Client: The target is a DUF3109 family protein, with this sequence: MFQLGKTIVSEDILQKEFVCNLSACKGACCVDGDAGAPLLEDEVRILEEIYPKVKPFLRKEGIAAIEALGTSVIGTDGTLETTLIDNKDCAYVIFDGKTALCGIEQAYNQGIIDWKKPVSCHLYPIRVKDFTEFAAVNYDKWDICSPACSLGKELEVPVYKFVKEALVRRFGQNWYTELEKVAEELKNE

My starting design is a 67-residue minibinder: GPKTVRERYAERLLRFMLSTLERLIFEPRDEEEAAFLLFLLAEFLRENPEQARDPRFRRFYRRLIAR

The predicted pose of the binder on its target:
């Protein structure tokens, strides 16, 4: 563990290798949660604003869940989360054959919206737990994503490089630049 | 002699955790945050046992057990 600003960061983020592609894990990281994807307060507002534009991409089951429960919910632990279909799949999940995809990201890729997906989904397998005084930044992959670890090891890609865009989105470029300095200093020890 | 890079990072993290715990434990705060940071501190000390001799940690620990 090391401190980086107001974050406490696991060294696994520097050391573990991970590359998610759809052939490696088939979108399993999008469907195997016990709860919805964690949301920041700003992200709840964004989901409410973009939902009319995302709705055409969603499955009817996802639309039904959102219209019954809302674009987001408060989980059992009091956290803001994406809505689930029958307490299982994320309401925003769609499928291309056997491959799970994010319906929000599909609307983004078509240029319909300018918001890609919840930052927590973009960060996976990095998990961030926010507190009042600090944030904990950990590596936490699901077992079903083990093929992504094998691919990351083969390509020699540390997870912090794989999710660079998400880390910069969450913590800013200055934070990421300092992360890279820590990685280099610890490697040279 | 000079401290290693790892020792410098360990001392920075220890200082951050102790100063944060003092705010969370000895001022009215969410008990969940304090409990999680105490868990992280315990993990850190298992990996960096020499840091348990730091005067800041010893003072914090004495204050903690006096509650």
């Amino acid at each position: 563990m090391f401190q980086l600003g107001k974050t406490i960061v696991s060294e696994d983020i520097l050391q573990k290798e991970f590359v998610c592609n759809l052939s490696a894990c088939k979108g399993a990281c999008c469907v195997d949660g016990d709860a919805g994807a964690p949301l920041l307060e700003d992200e709840v507002r964004i989901l409410e604003e973009i939902y009319p534009k995302v709705k055409p991409f969603l499955r009817k089951e996802g639309i039904a869940a959102i219209e019954a429960l809302g674009t987001s919910v408060i989980g059992t632990d009091g956290t803001l989360e994406t809505t689930l279909i029958d307490n299982k799949d994320c309401a925003y999940v769609i499928f291309d054959g056997k491959t799970a995809l994010c319906g929000i990201e599909q609307a983004y890729n078509q240029g319909i919206i300018d918001w890609k997906k919840p930052v927590s989904c973009h960060l996976y397998p990095i998990r961030v737990k926010d507190f009042t005084e600090f944030a904990a930044v950990n590596y936490d992959k699901w077992d079903i994503c083990s093929p992504a670890c094998s691919l990351g090891k083969e390509l020699e890609v540390p997870v912090y490089k794989f999710v660079k865009e998400a880390l910069v989105r969450r913590f800013g470029q200055n934070w990421y630049t300092e992360l890279e300095k820590v990685a280099e200093e610890l490697k040279n020890e | 002699g000079p401290k290693t890079v790892r020792e410098r990072y360990a001392e920075r993290l220890l200082r951050f955790m102790l100063s944060t715990l003092e705010r969370l434990i000895f001022e009215p705060r969410d008990e969940e945050e304090a409990a999680f940071l105490l868990f992280l501190l315990a993990e850190f000390l298992r990996e960096n046992p020499e840091q348990a001799r730091d005067p800041r940690f010893r003072r914090f620990y004495r204050r903690l057990i006096a509650r």

How does it sit?

Consultant: Two helices form the interface. On the binder's first helix, Val5 and Tyr9 meet the target's C-terminal end, Leu13, Phe16 and Met17 gather around target Ile8, and Arg6 and Arg23 form salt bridges with target Glu11 and Glu133. The second helix lies across the target's loop at Thr132 and Glu133 and the flanking strand residues Phe131 and Phe134. Every structure and outcome here is a computed prediction, not a laboratory measurement.

Client: What does Met17Val do in the first helix?

Consultant: Predicted affinity falls. Methionine rests against target Ile8, which valine hardly reaches. The shorter, branched side chain probably covers this hydrophobic strand less well, and a few new contacts elsewhere do not compensate.

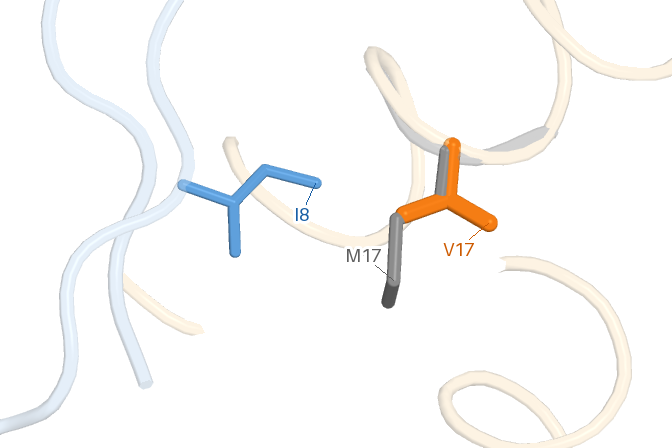
Met17Val beside target Ile8, with the old side chain gray, the new one orange and target residues blue. Each close-up shows one of several predicted models, with close polar atoms joined by dashes; only those that persist from model to model count as bonds in the text.

Client: And Glu33Val, in the second helix?

Consultant: It is predicted to be deleterious. Glutamate touches target Phe131, Thr132 and Phe134, and hydrogen-bonds to the Thr132 side chain and the backbone of Thr132 and Glu133. Valine keeps only the Phe131 contact, so the loop likely loses a polar anchor.

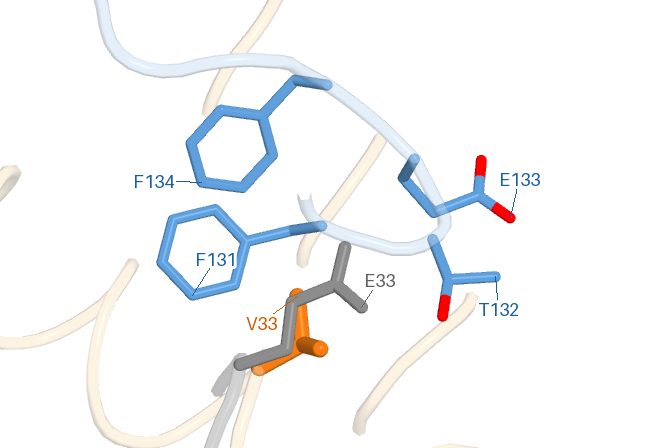
Glu33Val with target Phe131, Thr132, Glu133 and Phe134.

Client: What about Phe36Ala, a turn further along?

Consultant: It is predicted to be neutral. The ring contacts target Phe131, Phe134 and Ala136, while alanine reaches only Phe131. The ring apparently contributes less than its contacts suggest.

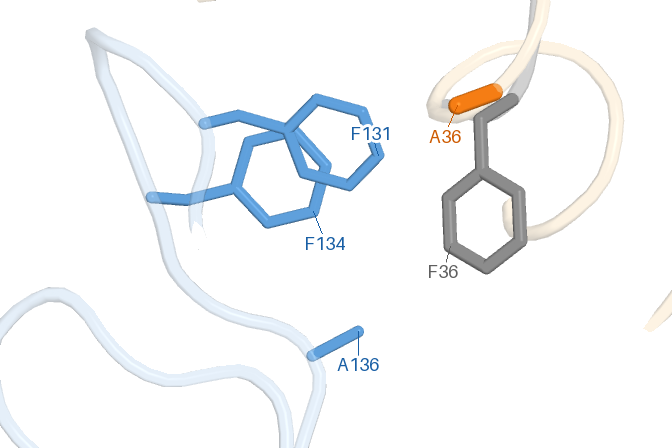
Phe36Ala with target Phe131, Phe134 and Ala136.

Client: How does Arg23Lys fare in the first helix?

Consultant: Predicted affinity is about unchanged. Lysine keeps the positive charge but only grazes target Glu133, suggesting that arginine's salt bridge there is dispensable.

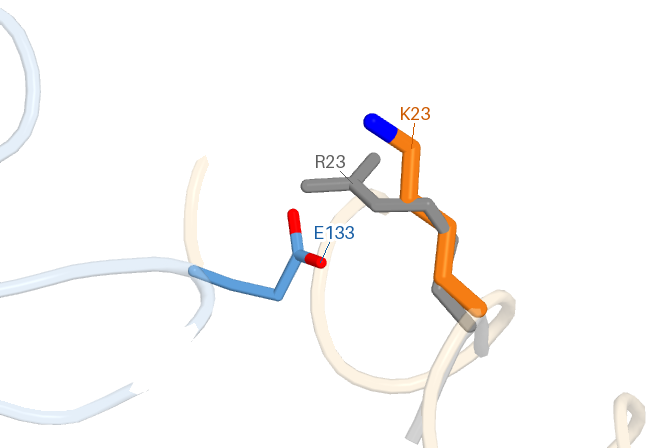
Arg23Lys beside target Glu133.

Client: And Phe36Ser?

Consultant: The variant is about level by the score. Like alanine, serine retains target Phe131 and gives up Phe134 and Ala136, so even a small polar residue seems acceptable here.

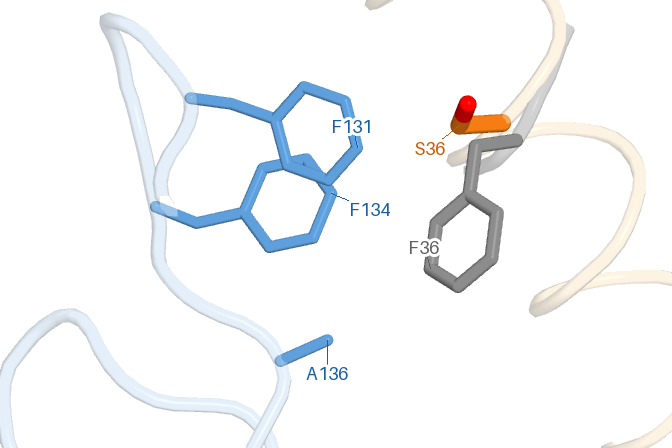
Phe36Ser with target Phe131, Phe134 and Ala136.

Client: What happens with Tyr9Phe + Leu13Val + Glu32Gln?

Consultant: That is a predicted loss. Binder Phe9 still lies against target Val182, Glu185 and Leu186, but lacks the hydroxyl that bonds to Glu185. Binder Val13 keeps target Phe2 and Gln3 while losing Met1 and Ile8. In the second helix, Gln32 gives up a marginal contact with target Lys129. Either first-helix change could be responsible, but neither is isolated.

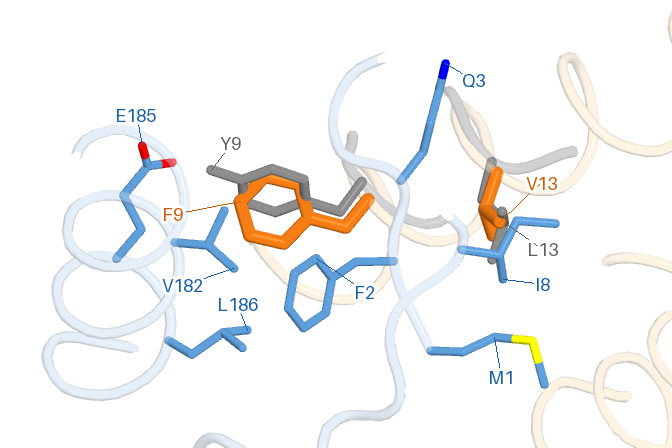
Tyr9Phe and Leu13Val with target Met1, Phe2, Gln3, Ile8, Val182, Glu185 and Leu186.

Client: What about Thr4Arg, in the loop before the first helix?

Consultant: There is no clear predicted gain or loss. Threonine only brushes target Glu189, and arginine finds no lasting partner. Nearby, binder Arg8 gains a salt bridge with target Glu185, while binder Val5 loses its hold on Glu189.

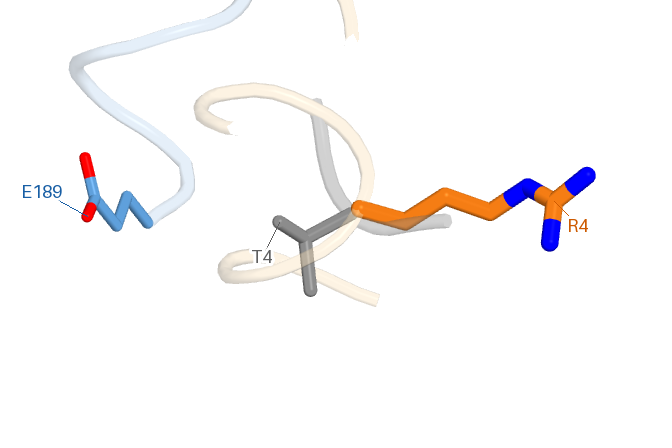
Thr4Arg near target Glu189.

Client: And Arg8Pro + Leu37Ala + Glu43Gln?

Consultant: Predicted affinity falls sharply. Beforehand, binder Leu37 leans on target Phe134, while Arg8 and Glu43 skim target Glu185 and Met1. The variant cannot be placed reliably, so its contacts are unknown. Proline may disrupt the first helix, and alanine may remove useful packing from the second, but their effects cannot be separated.

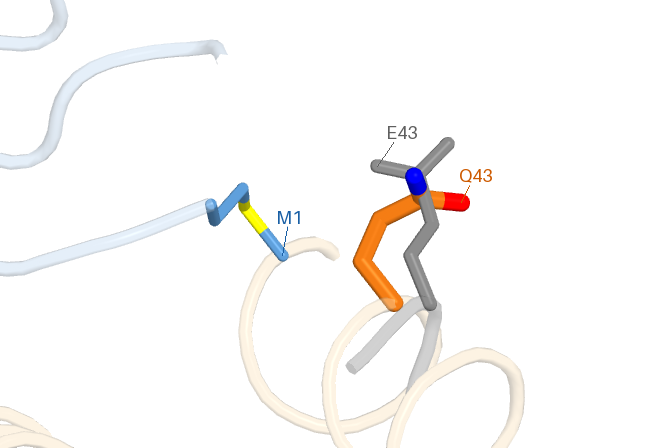
Glu43Gln near target Met1, with the variant laid onto the earlier design's pose.

Client: What does Glu33Ser do?

Consultant: Predicted affinity rises, and this variant replaces the starting design as the best design so far. Serine still touches target Phe131 and hydrogen-bonds to the backbone and side chain of Thr132. Binder Leu24 and Asp30 now reach Thr132 too, Asp30 with a hydrogen bond. A small polar residue plausibly preserves the anchor while letting its neighbours close around the loop.

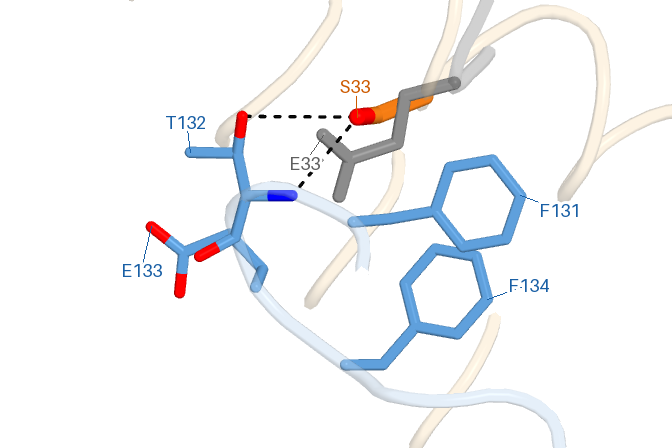
Glu33Ser with target Phe131, Thr132, Glu133 and Phe134.

Client: On that background, how does Glu32Phe + Phe36Ala + Leu38Phe do?

Consultant: It is superior by the score, so all three second-helix substitutions join Ser33 in the best design so far. Binder Phe32 meets target Phe131, whereas glutamate has no stable partner. Ala36 keeps that same target ring but loses Phe134, and position 38 makes no lasting contact either way. Binder Glu43 and Phe44 also gain contact with target Met1. The new aromatic pairing is an attractive explanation, though no variant tests it alone.

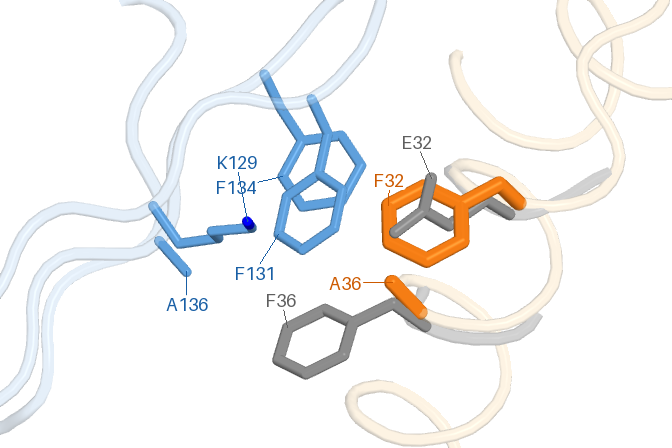
Phe36Ala and Glu32Phe with target Lys129, Phe131, Phe134 and Ala136.

Client: What about Pro28Leu + Leu40Tyr + Phe44Leu?

Consultant: It brings a large predicted loss. In the second helix, Leu40 touches only target Phe134, while tyrosine adds Met1, Ile8, Phe131 and Ala136. Binder position 44 keeps target Met1, and loop position 28 stays without a partner. However, binder Leu13 loses target Phe2 and Gln3, and Phe16 loses target Lys6. Tyrosine may crowd the first helix, or removing proline may loosen the loop. More contacts at one position need not improve the whole interface.

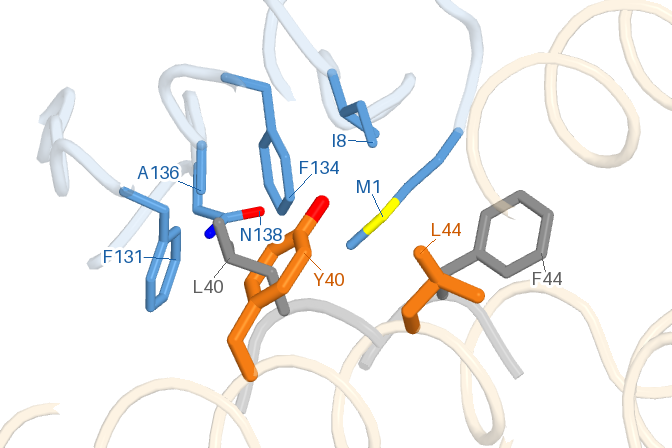
Leu40Tyr and Phe44Leu with target Met1, Ile8, Phe131, Phe134 and Ala136, the old binder laid onto the new pose.

Client: And Asp30Leu, in the loop between those helices?

Consultant: It is predicted to be strongly deleterious. Leucine still touches target Thr132 but cannot make aspartate's hydrogen bond, and binder Phe32 loses target Phe131. Although binder Ser33 gains a bond to Thr132, aspartate seems important for organizing this corner.

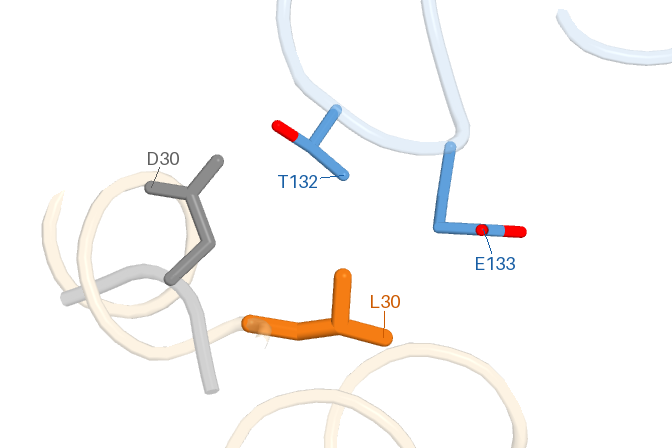
Asp30Leu with target Thr132 and Glu133.

Client: How does Val5Asn + Ser33Trp + Leu40Ile compare?

Consultant: It is far inferior by the score. Binder Asn5 adds a hydrogen bond to target Glu189, and Ile40 reaches target Met1 and Ile8 as well as Phe134. Tryptophan spreads across target residues 131 to 134 and bonds to Thr132, but loses serine's bond to its backbone. Binder Leu24's contact and Asp30's hydrogen bond with Thr132 also vanish. Bulk at position 33 is a likely cause, though the other substitutions may contribute.

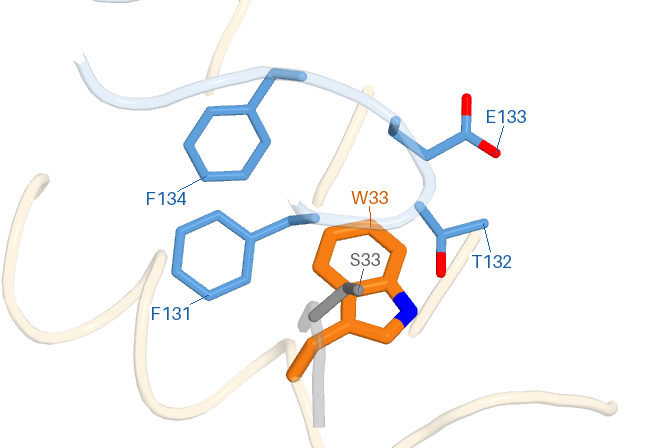
Ser33Trp with target Phe131, Thr132, Glu133 and Phe134.

Client: What does Val5Ala do, early in the first helix?

Consultant: Predicted affinity holds roughly steady, and valine stays. Alanine preserves the contacts with target Glu185 and Glu189, including a backbone hydrogen bond to Glu189 that apparently does not need valine's bulk.

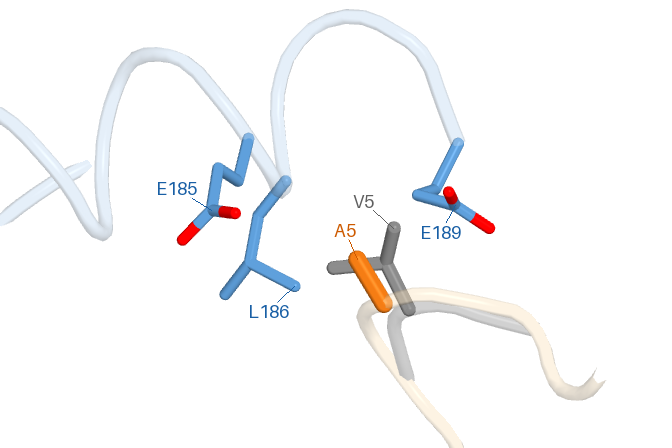
Val5Ala with target Glu185, Leu186 and Glu189.

Client: And Ser33Leu?

Consultant: Predicted affinity falls steeply. Leucine touches target Phe131, Glu133 and Phe134 but loses serine's bond to the Thr132 backbone. Binder Leu24, Met17 and Phe16 also lose target Thr132, Ile8 and Lys6, respectively. As with valine, hydrophobic contact seems a poor replacement for hydrogen bonding here.

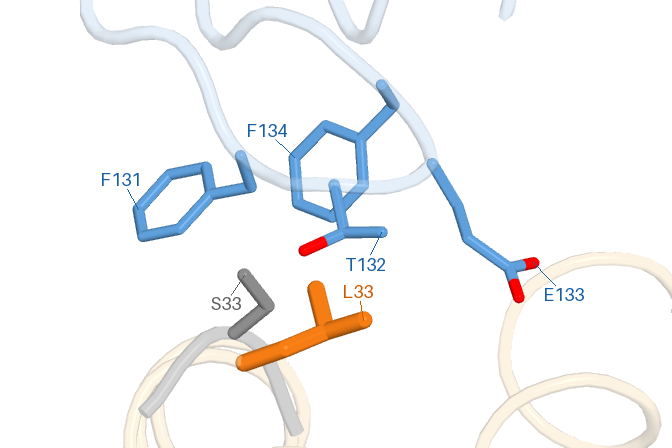
Ser33Leu with target Phe131, Thr132, Glu133 and Phe134.

Client: Which design is best overall?

Consultant: The one carrying Glu32Phe + Glu33Ser + Phe36Ala + Leu38Phe: GPKTVRERYAERLLRFMLSTLERLIFEPRDEFSAAALFFLLAEFLRENPEQARDPRFRRFYRRLIAR

It is far superior to the starting design by the score, and its interface is confidently predicted.

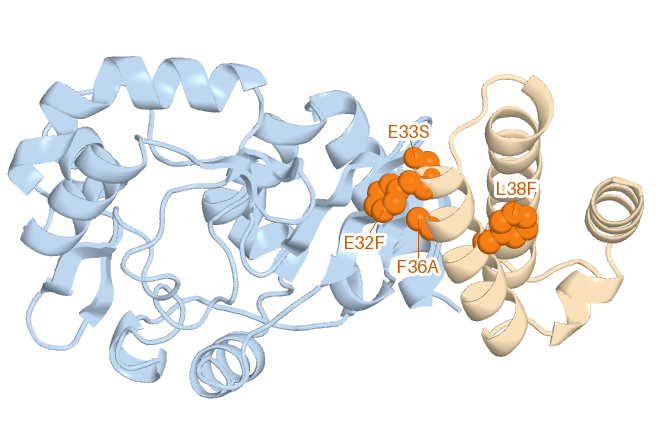
The final complex, with the target pale blue, the binder pale orange and side chains that differ from the start as orange spheres.

Client: So what does this target want from a binder?

Consultant: The predictions most clearly favor compact hydrogen-bonding partners for target Thr132, namely binder Ser33 and Asp30. Around them they favor hydrophobic cover, with a long side chain such as binder Met17 against target Ile8. Combined substitutions suggest, less firmly, keeping binder Phe32 on target Phe131, Leu37 and Leu40 on target Phe134, Leu13 on the target's N-terminal strands, and Tyr9 on its C-terminal helix.

Binder positions 4, 5, 23 and 36 tolerate the single substitutions tried. The predictions disfavor shortening Met17 to valine, possibly a proline within the first helix or a large ring at position 40, and above all hydrophobic replacements at positions 30 and 33.